Client: The target is an RNA polymerase sigma-70 factor of the ECF subfamily from Verrucomicrobiales, or possibly one domain of it: MSSNYEHSPEEQREFISLVTQYQPSLRAYIISLMPGMDGAADVLQETNLIIWEKRKSFEIGTNFVAWAYAIARFEVKRHKRQYSKQKSKVCTLDDDLAEELAEFCSLVPEETEKRMLALERCLSKLKKEELQLIQQRYGSDLSLKDYADKVGRPFGSLRVTLHRIRSGLRQCVAYQLNPSLGSR

The starting design is a 70-residue minibinder: MDVTGMSPAELLAYARKVRSLGFREFGEFMKKYAAGEASEEEKKEAEEDFEFDMMLAMRLQSRAARVANQ

Predicted complex (target, then binder):
């Protein structure tokens, strides 16, 4: 059972300092696990993102290197599987799908499902223009910058607008789960 | 976002895309923050955007599981 640590502002700064301090060591470690393979920079970037996602599983003051290197090992294994499948003729999507669905089903709590259903309701309330931006961000191969050029809007303006839409959706979901929050 | 006709495989692929985009955007922000090039307000905004992306990806995975069980 993993622990969940709420970091104080001071601890959050220390966590970021640790991540920054160990970047060269983490990069060297990842490279050592990937002899003759491309993508060490991508693996490092993904590892750093997972480190941030899992930050509440790390108790400040304990062995950061051991913890971060464990994450790096998992990400290298994931990269090697994808690299091997890319070199194979045809990867079997059914095996990967079945494993991912089984893992997802074992990890999705009932409360998370309620939140997901609330999100669906809130998405249905978006204006056409808002829905189009969400669809572009997540469902199109066109980059947000290319989309900005296409519709004649600055890239930064679209990022601000997207943040506003996300914030509104988050508030809508919170209201769906606890209507008393919206009475103020 | 129209997911009504997507198969479980398509939904999971879409969820992975959403997660990847969210992690990439947040990773780029965290480089700037670690370099002292971003404010605490910008960090809070980036965290909120990242958490939304993760919630959206979880929604797609939950739907994939439901469709697969139908």
């Amino acid at each position: 059972m993993s622990s969940n640590y709420e970091h104080s502002p001071e601890e959050q700064r220390e966590f970021i300092s640790l991540v920054t301090q160990y970047q060269p060591s983490l990069r060297a470690y990842i490279i050592s696990l990937m002899p003759g393979m491309d993508g060490a920079a991508d693996v490092l970037q993904e590892t750093n993102l997972i480190i941030w996602e899992k930050r509440k599983s790390f108790e400040i003051g304990t062995n950061f290197v051991a913890w971060a290197y464990a994450i790096a090992r998992f990400e290298v294994k994931r990269h090697k599987r994808q690299y091997s499948k890319q070199k194979s003729k045809v990867c079997t999507l059914d095996d990967d799908l079945a494993e991912e669905l089984a893992e997802f089903c074992s990890l999705v709590p009932e409360e998370t499902e309620k939140r997901m259903l609330a999100l669906e309701r809130c998405l249905s309330k978006l204006k056409k223009e808002e829905l189009q931006l969400i669809q572009q961000r997540y469902g199109s191969d066109l980059s947000l910058k290319d989309y900005a050029d296409k519709v004649g809007r600055p890239f930064g303006s679209l990022r601000v607008t997207l943040h506003r839409i996300r914030s509104g959706l988050r508030q809508c979901v919170a209201y769906q789960l606890n209507p008393s929050l919206g009475s103020r | 976002m129209d997911v009504t006709g997507m198969s479980p495989a398509e939904l999971l692929a879409y969820a992975r895309k959403v997660r990847s985009l969210g992690f990439r955007e947040f990773g780029e922000f965290m480089k700037k923050y670690a370099a002292g090039e971003a404010s605490e307000e910008e960090k809070k905004e980036a965290e909120e955007d990242f958490e939304f992306d993760m919630m959206l990806a979880m929604r797609l995975q939950s739907r994939a599981a439901r469709v697969a069980n139908q």

Consultant: All structures and outcomes here are computed rather than measured, with each effect resting on a prediction of how well the two chains fit.

Client: The first trial is Arg59→Gln, in the binder's second helix. The starting design has no reliable pose, so the arginine has no contacts to describe. Does the edit give better predicted affinity?

Consultant: Yes, better predicted affinity, and this variant becomes the parent sequence. A pose emerges with Gln59 against the target's Met116, Leu119 and Glu120. That patch is partly hydrophobic and may accept a neutral side chain more readily than a positive one.

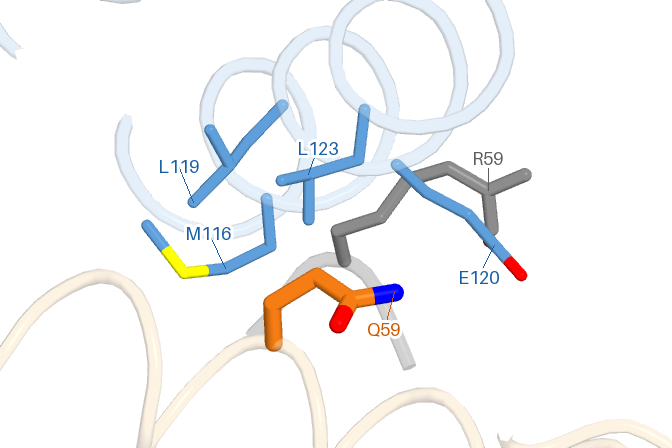
Arg59→Gln, with the old side chain gray, the new one orange, and the target's Met116, Leu119, Glu120 and Leu123 blue. Each close-up shows one of several predicted models, with close polar atoms joined by dashes; only those that persist from model to model count as bonds in the text.

Client: Leu21, in the binder's first helix, rests on the target's Arg137 and Tyr138. Can Leu21→Ile out-bind the parent sequence in the model?

Consultant: No, it roughly ties, so leucine stays. Isoleucine touches the same residues, and the binder's Lys17 picks up the target's Gly139. Either hydrophobic shape seems able to cover this surface.

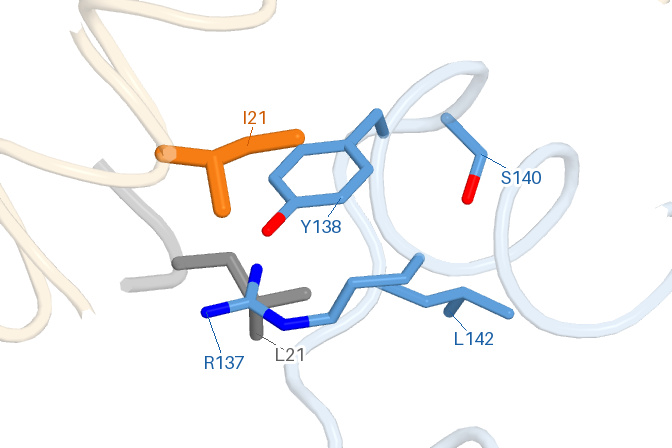
Leu21→Ile beside the target's Arg137 and Tyr138.

Client: At that same leucine, does Leu21→Arg tighten or loosen the modelled complex?

Consultant: It loosens the modelled complex and is dropped. The pose becomes uncertain. Leucine and isoleucine both offer uncharged packing, whereas arginine probably brings an unwelcome positive charge toward the target's Arg137.

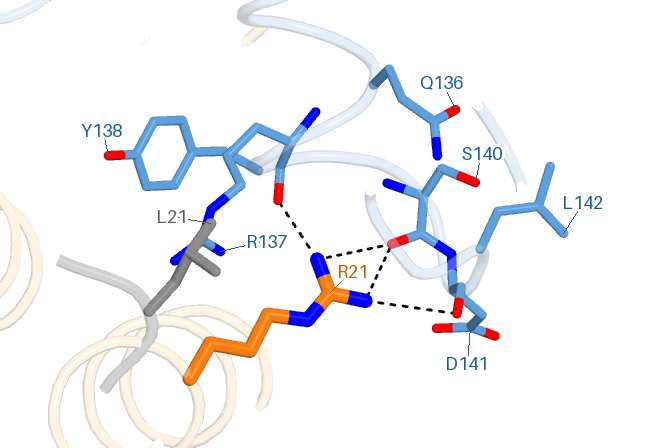
Leu21→Arg near the target's Arg137, Tyr138 and Asp141.

Client: The binder's Met58, in the second helix, lies against the target's Phe104, Thr112 and Met116. Briefly: Met58→Gln and predicted binding?

Consultant: Impairs it, so methionine stays. No dependable pose remains. Glutamine is similar in length, but its amide likely pays a price for leaving water to sit among mostly nonpolar neighbours.

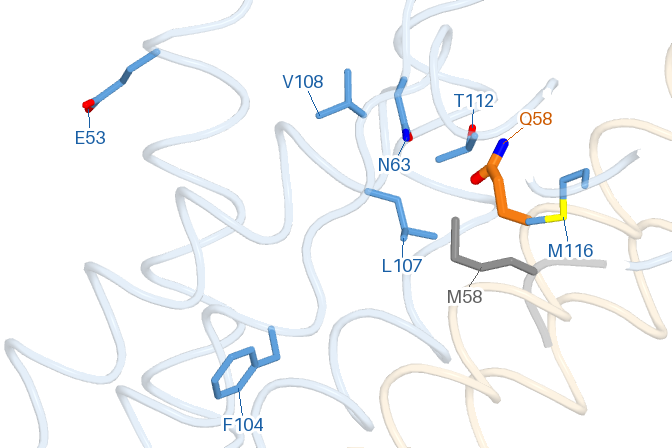
Met58→Gln with the target's Phe104, Thr112 and Met116.

Client: Met1, in the binder's opening loop, touches the target's Leu131 and Gln135. Is Met1→Thr expected to increase affinity?

Consultant: No, a decrease is expected, and the edit is set aside. The binder has no settled placement. Threonine is shorter and more polar, so it may not reach the surface that methionine covers.

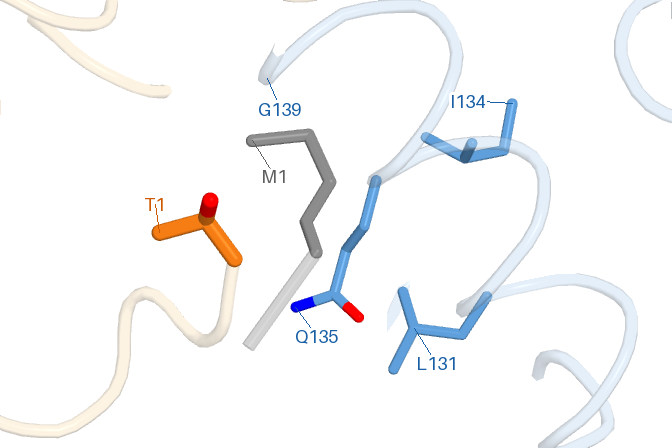
Met1→Thr, laid onto the earlier design's pose, near the target's Leu131 and Gln135.

Client: Lys32, in the binder's first helix, makes no lasting contact with the target. Does Lys32→Arg give better predicted affinity than the parent sequence has?

Consultant: Yes, better predicted affinity, and it joins Gln59 in the parent sequence. Arg32 has no lasting contact either, but the pose shifts. The binder's Asp49 and Arg66 now meet the target's His163 and Glu113, respectively, while its Tyr14, Phe52 and Met55 lose contacts. The benefit looks indirect, and the contacts at position 32 don't explain it.

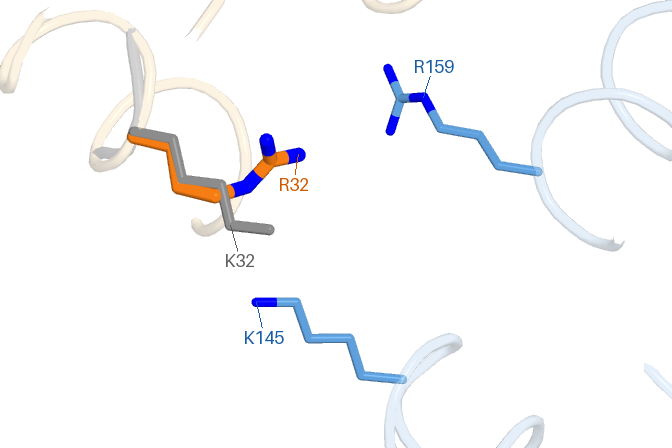
Lys32→Arg, with the old binder laid onto the new pose, near the target's Lys145 and Arg159.

Client: The binder's Gln59 now leans on the target's Met116. Can Gln59→Lys out-bind the parent sequence in the prediction?

Consultant: No, it falls far short, and glutamine stays. The model can no longer place the binder confidently. Both lysine and arginine fare worse than glutamine here, suggesting that positive charge is the trouble, perhaps because the target's Arg115 is nearby.

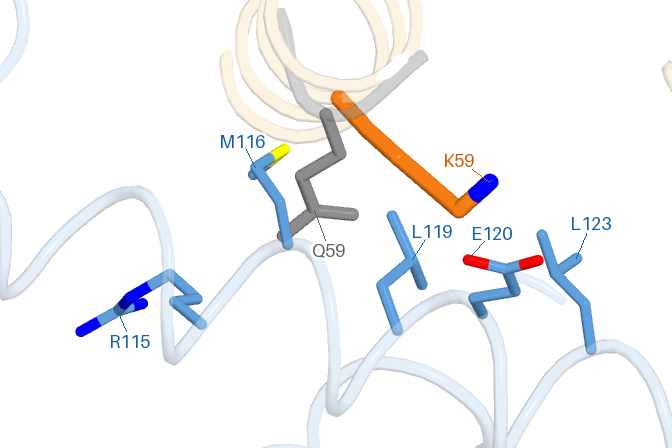
Gln59→Lys among the target's Arg115, Met116, Leu119 and Glu120.

Client: Ala65, late in the binder's second helix, only grazes the target's Leu101, Phe104 and Cys105. Does Ala65→Val tighten or loosen the modelled complex?

Consultant: It tightens the modelled complex greatly and enters the parent sequence. Valine packs against the target's Phe104 and Val108, probably filling hydrophobic space that alanine leaves open. Elsewhere, the binder's Arg19 and Lys43 hydrogen-bond to the target's backbone at Ser32 and Gln21, respectively. Its Glu42 gains a salt bridge to the target's Arg159, though its Glu48 leaves the target's Arg170.

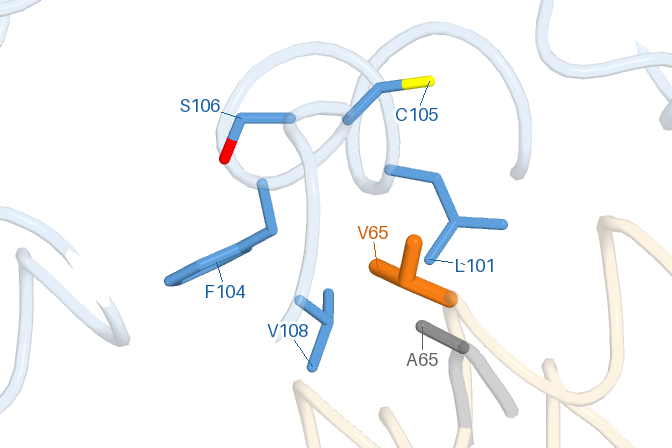
Ala65→Val with the target's Leu101, Phe104, Cys105 and Val108.

Client: Glu45, in the binder's second helix, forms a salt bridge with the target's Arg159 and touches its His163. Briefly: Glu45→Val and predicted binding?

Consultant: Impairs it severely, so glutamate stays. Valine still touches His163 but cannot pair with Arg159. New backbone hydrogen bonds from the binder's Tyr14 and Lys17 don't compensate, which suggests the charge pairing matters.

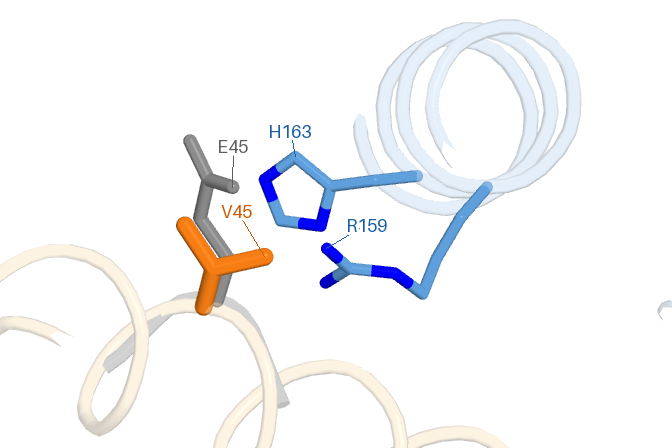
Glu45→Val facing the target's Arg159 and His163.

Client: Leu12, in the binder's first helix, sits against the target's Glu100 and Leu101. Is Leu12→His expected to increase affinity?

Consultant: No, a decrease is expected, and leucine is kept. Histidine holds no steady contact, although the binder's Arg24 reaches the target's Ser143. A flat, polar ring is probably a poor substitute for leucine-against-leucine packing.

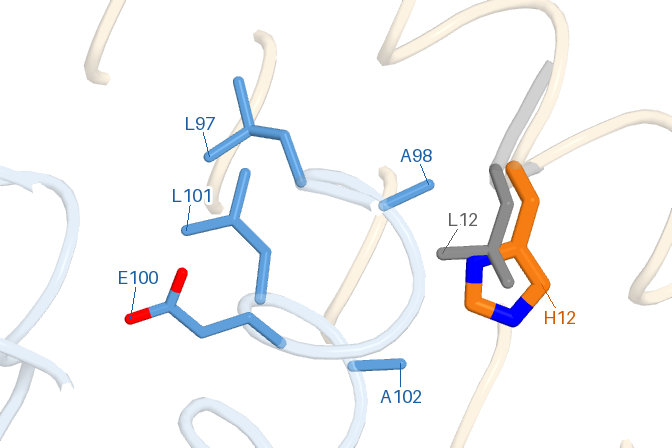
Leu12→His near the target's Leu97, Glu100 and Leu101.

Client: Gln61, in the binder's second helix, lies on the target's Phe104. Does Gln61→Thr give better predicted affinity?

Consultant: No, poorer predicted affinity, so it isn't adopted. Threonine still touches Phe104, and the binder's Phe52 gains the target's Tyr138, so the contacts don't explain the decline. Threonine's lower preference for helices may contribute.

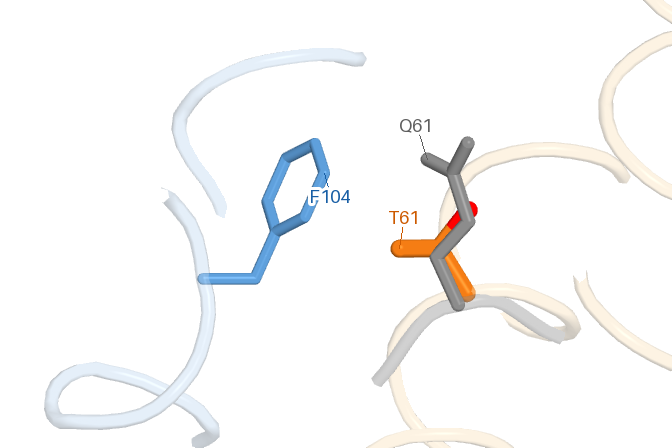
Gln61→Thr beside the target's Phe104.

Client: Lys17, in the binder's first helix, hydrogen-bonds to the backbone of the target's Gly139 and forms a salt bridge with its Asp141. Can Lys17→Arg out-bind the parent sequence in the model?

Consultant: No, it comes out about level, and lysine remains. Arginine keeps the salt bridge, moves the backbone hydrogen bond to the target's Tyr138, and rests on that residue and Gly139. Either long, positive side chain appears to serve.

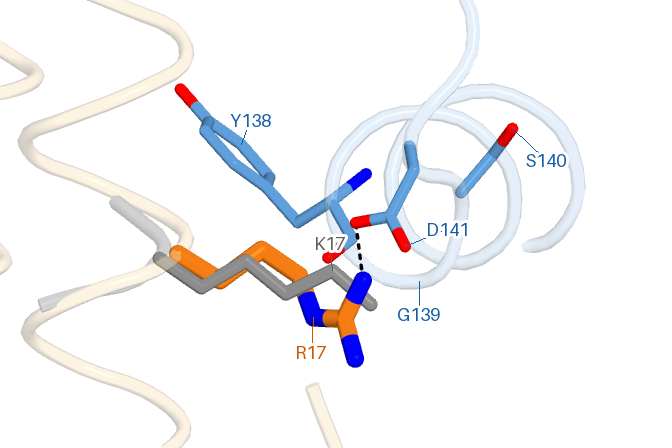
Lys17→Arg with the target's Tyr138, Gly139, Ser140 and Asp141.

Client: Arg66, late in the binder's second helix, packs against the target's Glu113 and forms a salt bridge with it. Does Arg66→Pro tighten or loosen the modelled complex?

Consultant: It loosens the modelled complex greatly and is discarded. Proline has no stable contact, and the pose shifts. The binder's Arg19 loses the target's Ser32, and its Phe23 loses the target's Val65. Proline removes the charge and also lacks the backbone NH that a helix uses, so either could be responsible.

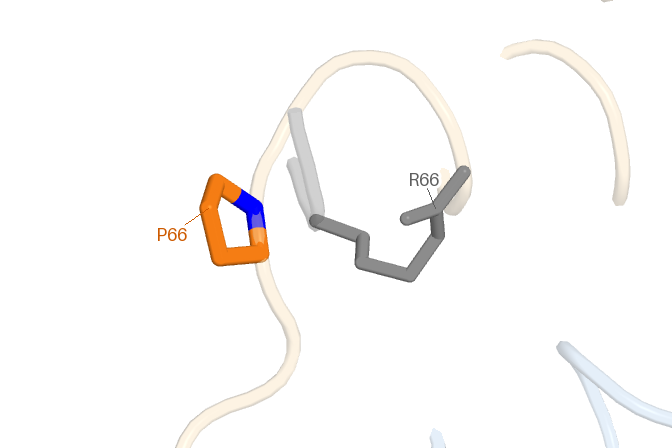
Arg66→Pro, with the old binder laid onto the new pose and no target residue close enough to draw.

Client: Ala64, in the same binder helix, just brushes the target's Leu101. Briefly: Ala64→Ser and predicted binding?

Consultant: Impairs it sharply, so alanine stays. Serine brushes Leu101 just as lightly, so the local contact doesn't explain so large a drop. Farther away, the binder's Met1 and Arg19 lose the target's Leu123 and Ser32, while its Glu25 gains the target's Leu144. The hydroxyl may unsettle the helix or sit poorly in nonpolar surroundings.

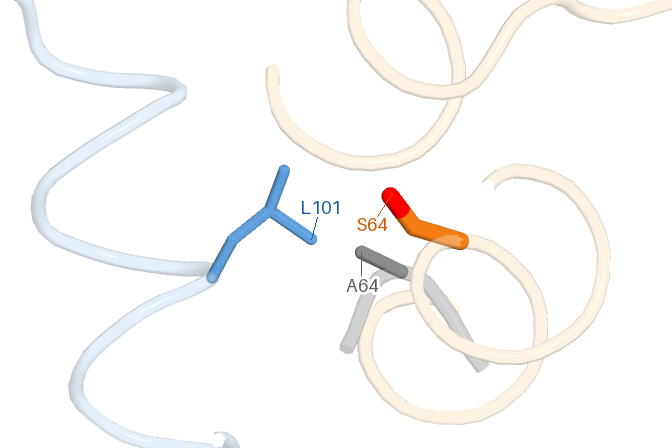
Ala64→Ser near the target's Leu101.

Client: Asp53, in the binder's second helix, touches and hydrogen-bonds to the target's Tyr138 and forms a salt bridge with its Arg166. Is Asp53→Ala expected to increase affinity?

Consultant: No, a decrease is expected, and aspartate is retained. Alanine still touches Tyr138, but both polar links vanish and the pose shifts. The binder's Asp49 finds the target's Arg137, without making up the loss. The carboxylate probably helps position the binder by holding two target side chains at once.

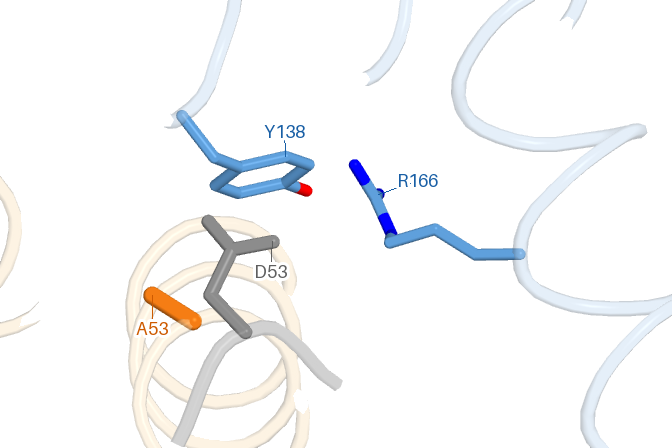
Asp53→Ala with the target's Tyr138 and Arg166.

Client: Glu47, also in the binder's second helix, rests on the target's Pro24. Does Glu47→Phe give better predicted affinity?

Consultant: No, far poorer predicted affinity, so glutamate stays. The ring contacts the target's Tyr22 and Val65 instead. Other aromatic contacts appear, but the binder's Lys17 and Arg19 lose hydrogen bonds to the target's Gly139 and Ser32. The bulky ring may gain local packing at the expense of the wider fit.

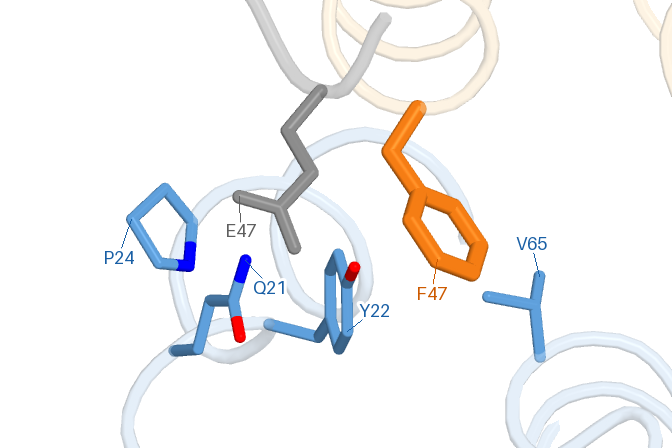
Glu47→Phe among the target's Gln21, Tyr22, Pro24 and Val65.

Client: Arg19, in the binder's first helix, hydrogen-bonds to both the backbone and the side chain of the target's Ser32. Can Arg19→Val out-bind the parent sequence in the prediction?

Consultant: No, it falls far short and is not kept. The pose shifts, leaving valine in only faint contact with the target's Asn48 and Leu49. The binder's Leu12 and Arg16 lose the target's Glu100, and its Met1 loses the target's Leu123. Valine has neither arginine's reach nor its side-chain hydrogen-bond donors, so an anchor is probably gone.

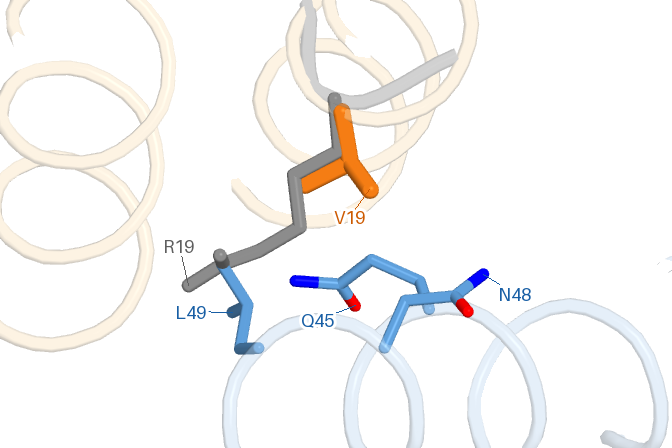
Arg19→Val, with the old binder laid onto the new pose, near the target's Gln45, Asn48 and Leu49.

Client: Which design comes out best overall?

Consultant: The one carrying Arg59→Gln + Lys32→Arg + Ala65→Val. Its modelled interface is confident, and it is predicted to bind far better than the starting design: MDVTGMSPAELLAYARKVRSLGFREFGEFMKRYAAGEASEEEKKEAEEDFEFDMMLAMQLQSRAVRVANQ

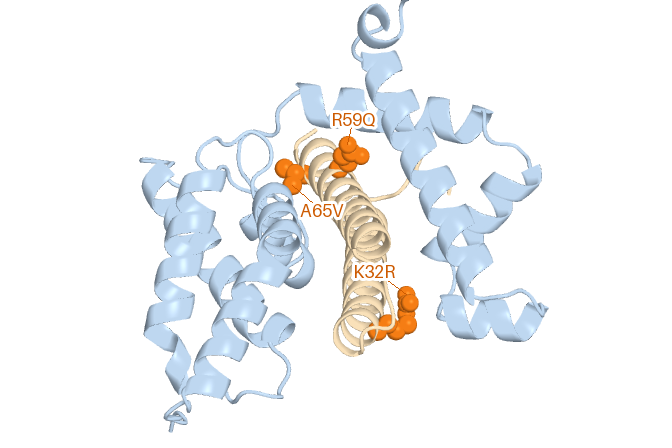
The whole final complex, with the target pale blue, the binder pale orange, and side chains that differ from the start as orange spheres.

Client: What does this target want from a binder?

Consultant: The predictions favor hydrophobic packing along the target's stretch from Leu101 to Val108, supplied by the binder's Leu12 and Val65. They also favor leucine or isoleucine at binder position 21, against the target's Arg137 and Tyr138, and neutral glutamine at 59, against its Met116. The binder's Met1 and Met58 fare better than polar replacements, though both have different partners in the final pose.

Polar anchors appear to matter too. Acidic side chains at binder positions 45 and 53 pair with the target's Arg159 and Arg166. The binder's Arg19 holds the target's Ser32, its Arg66 pairs with the target's Glu113, and lysine or arginine at 17 meets the target's Asp141. The binder's Arg32, Gln61 and Ala64 are also preferred, for reasons the contacts leave unclear.

On the binder, the predictions argue against positive charge at 21 or 59, a bulky ring at 47, proline at 66, and trading a charged anchor for a small nonpolar side chain.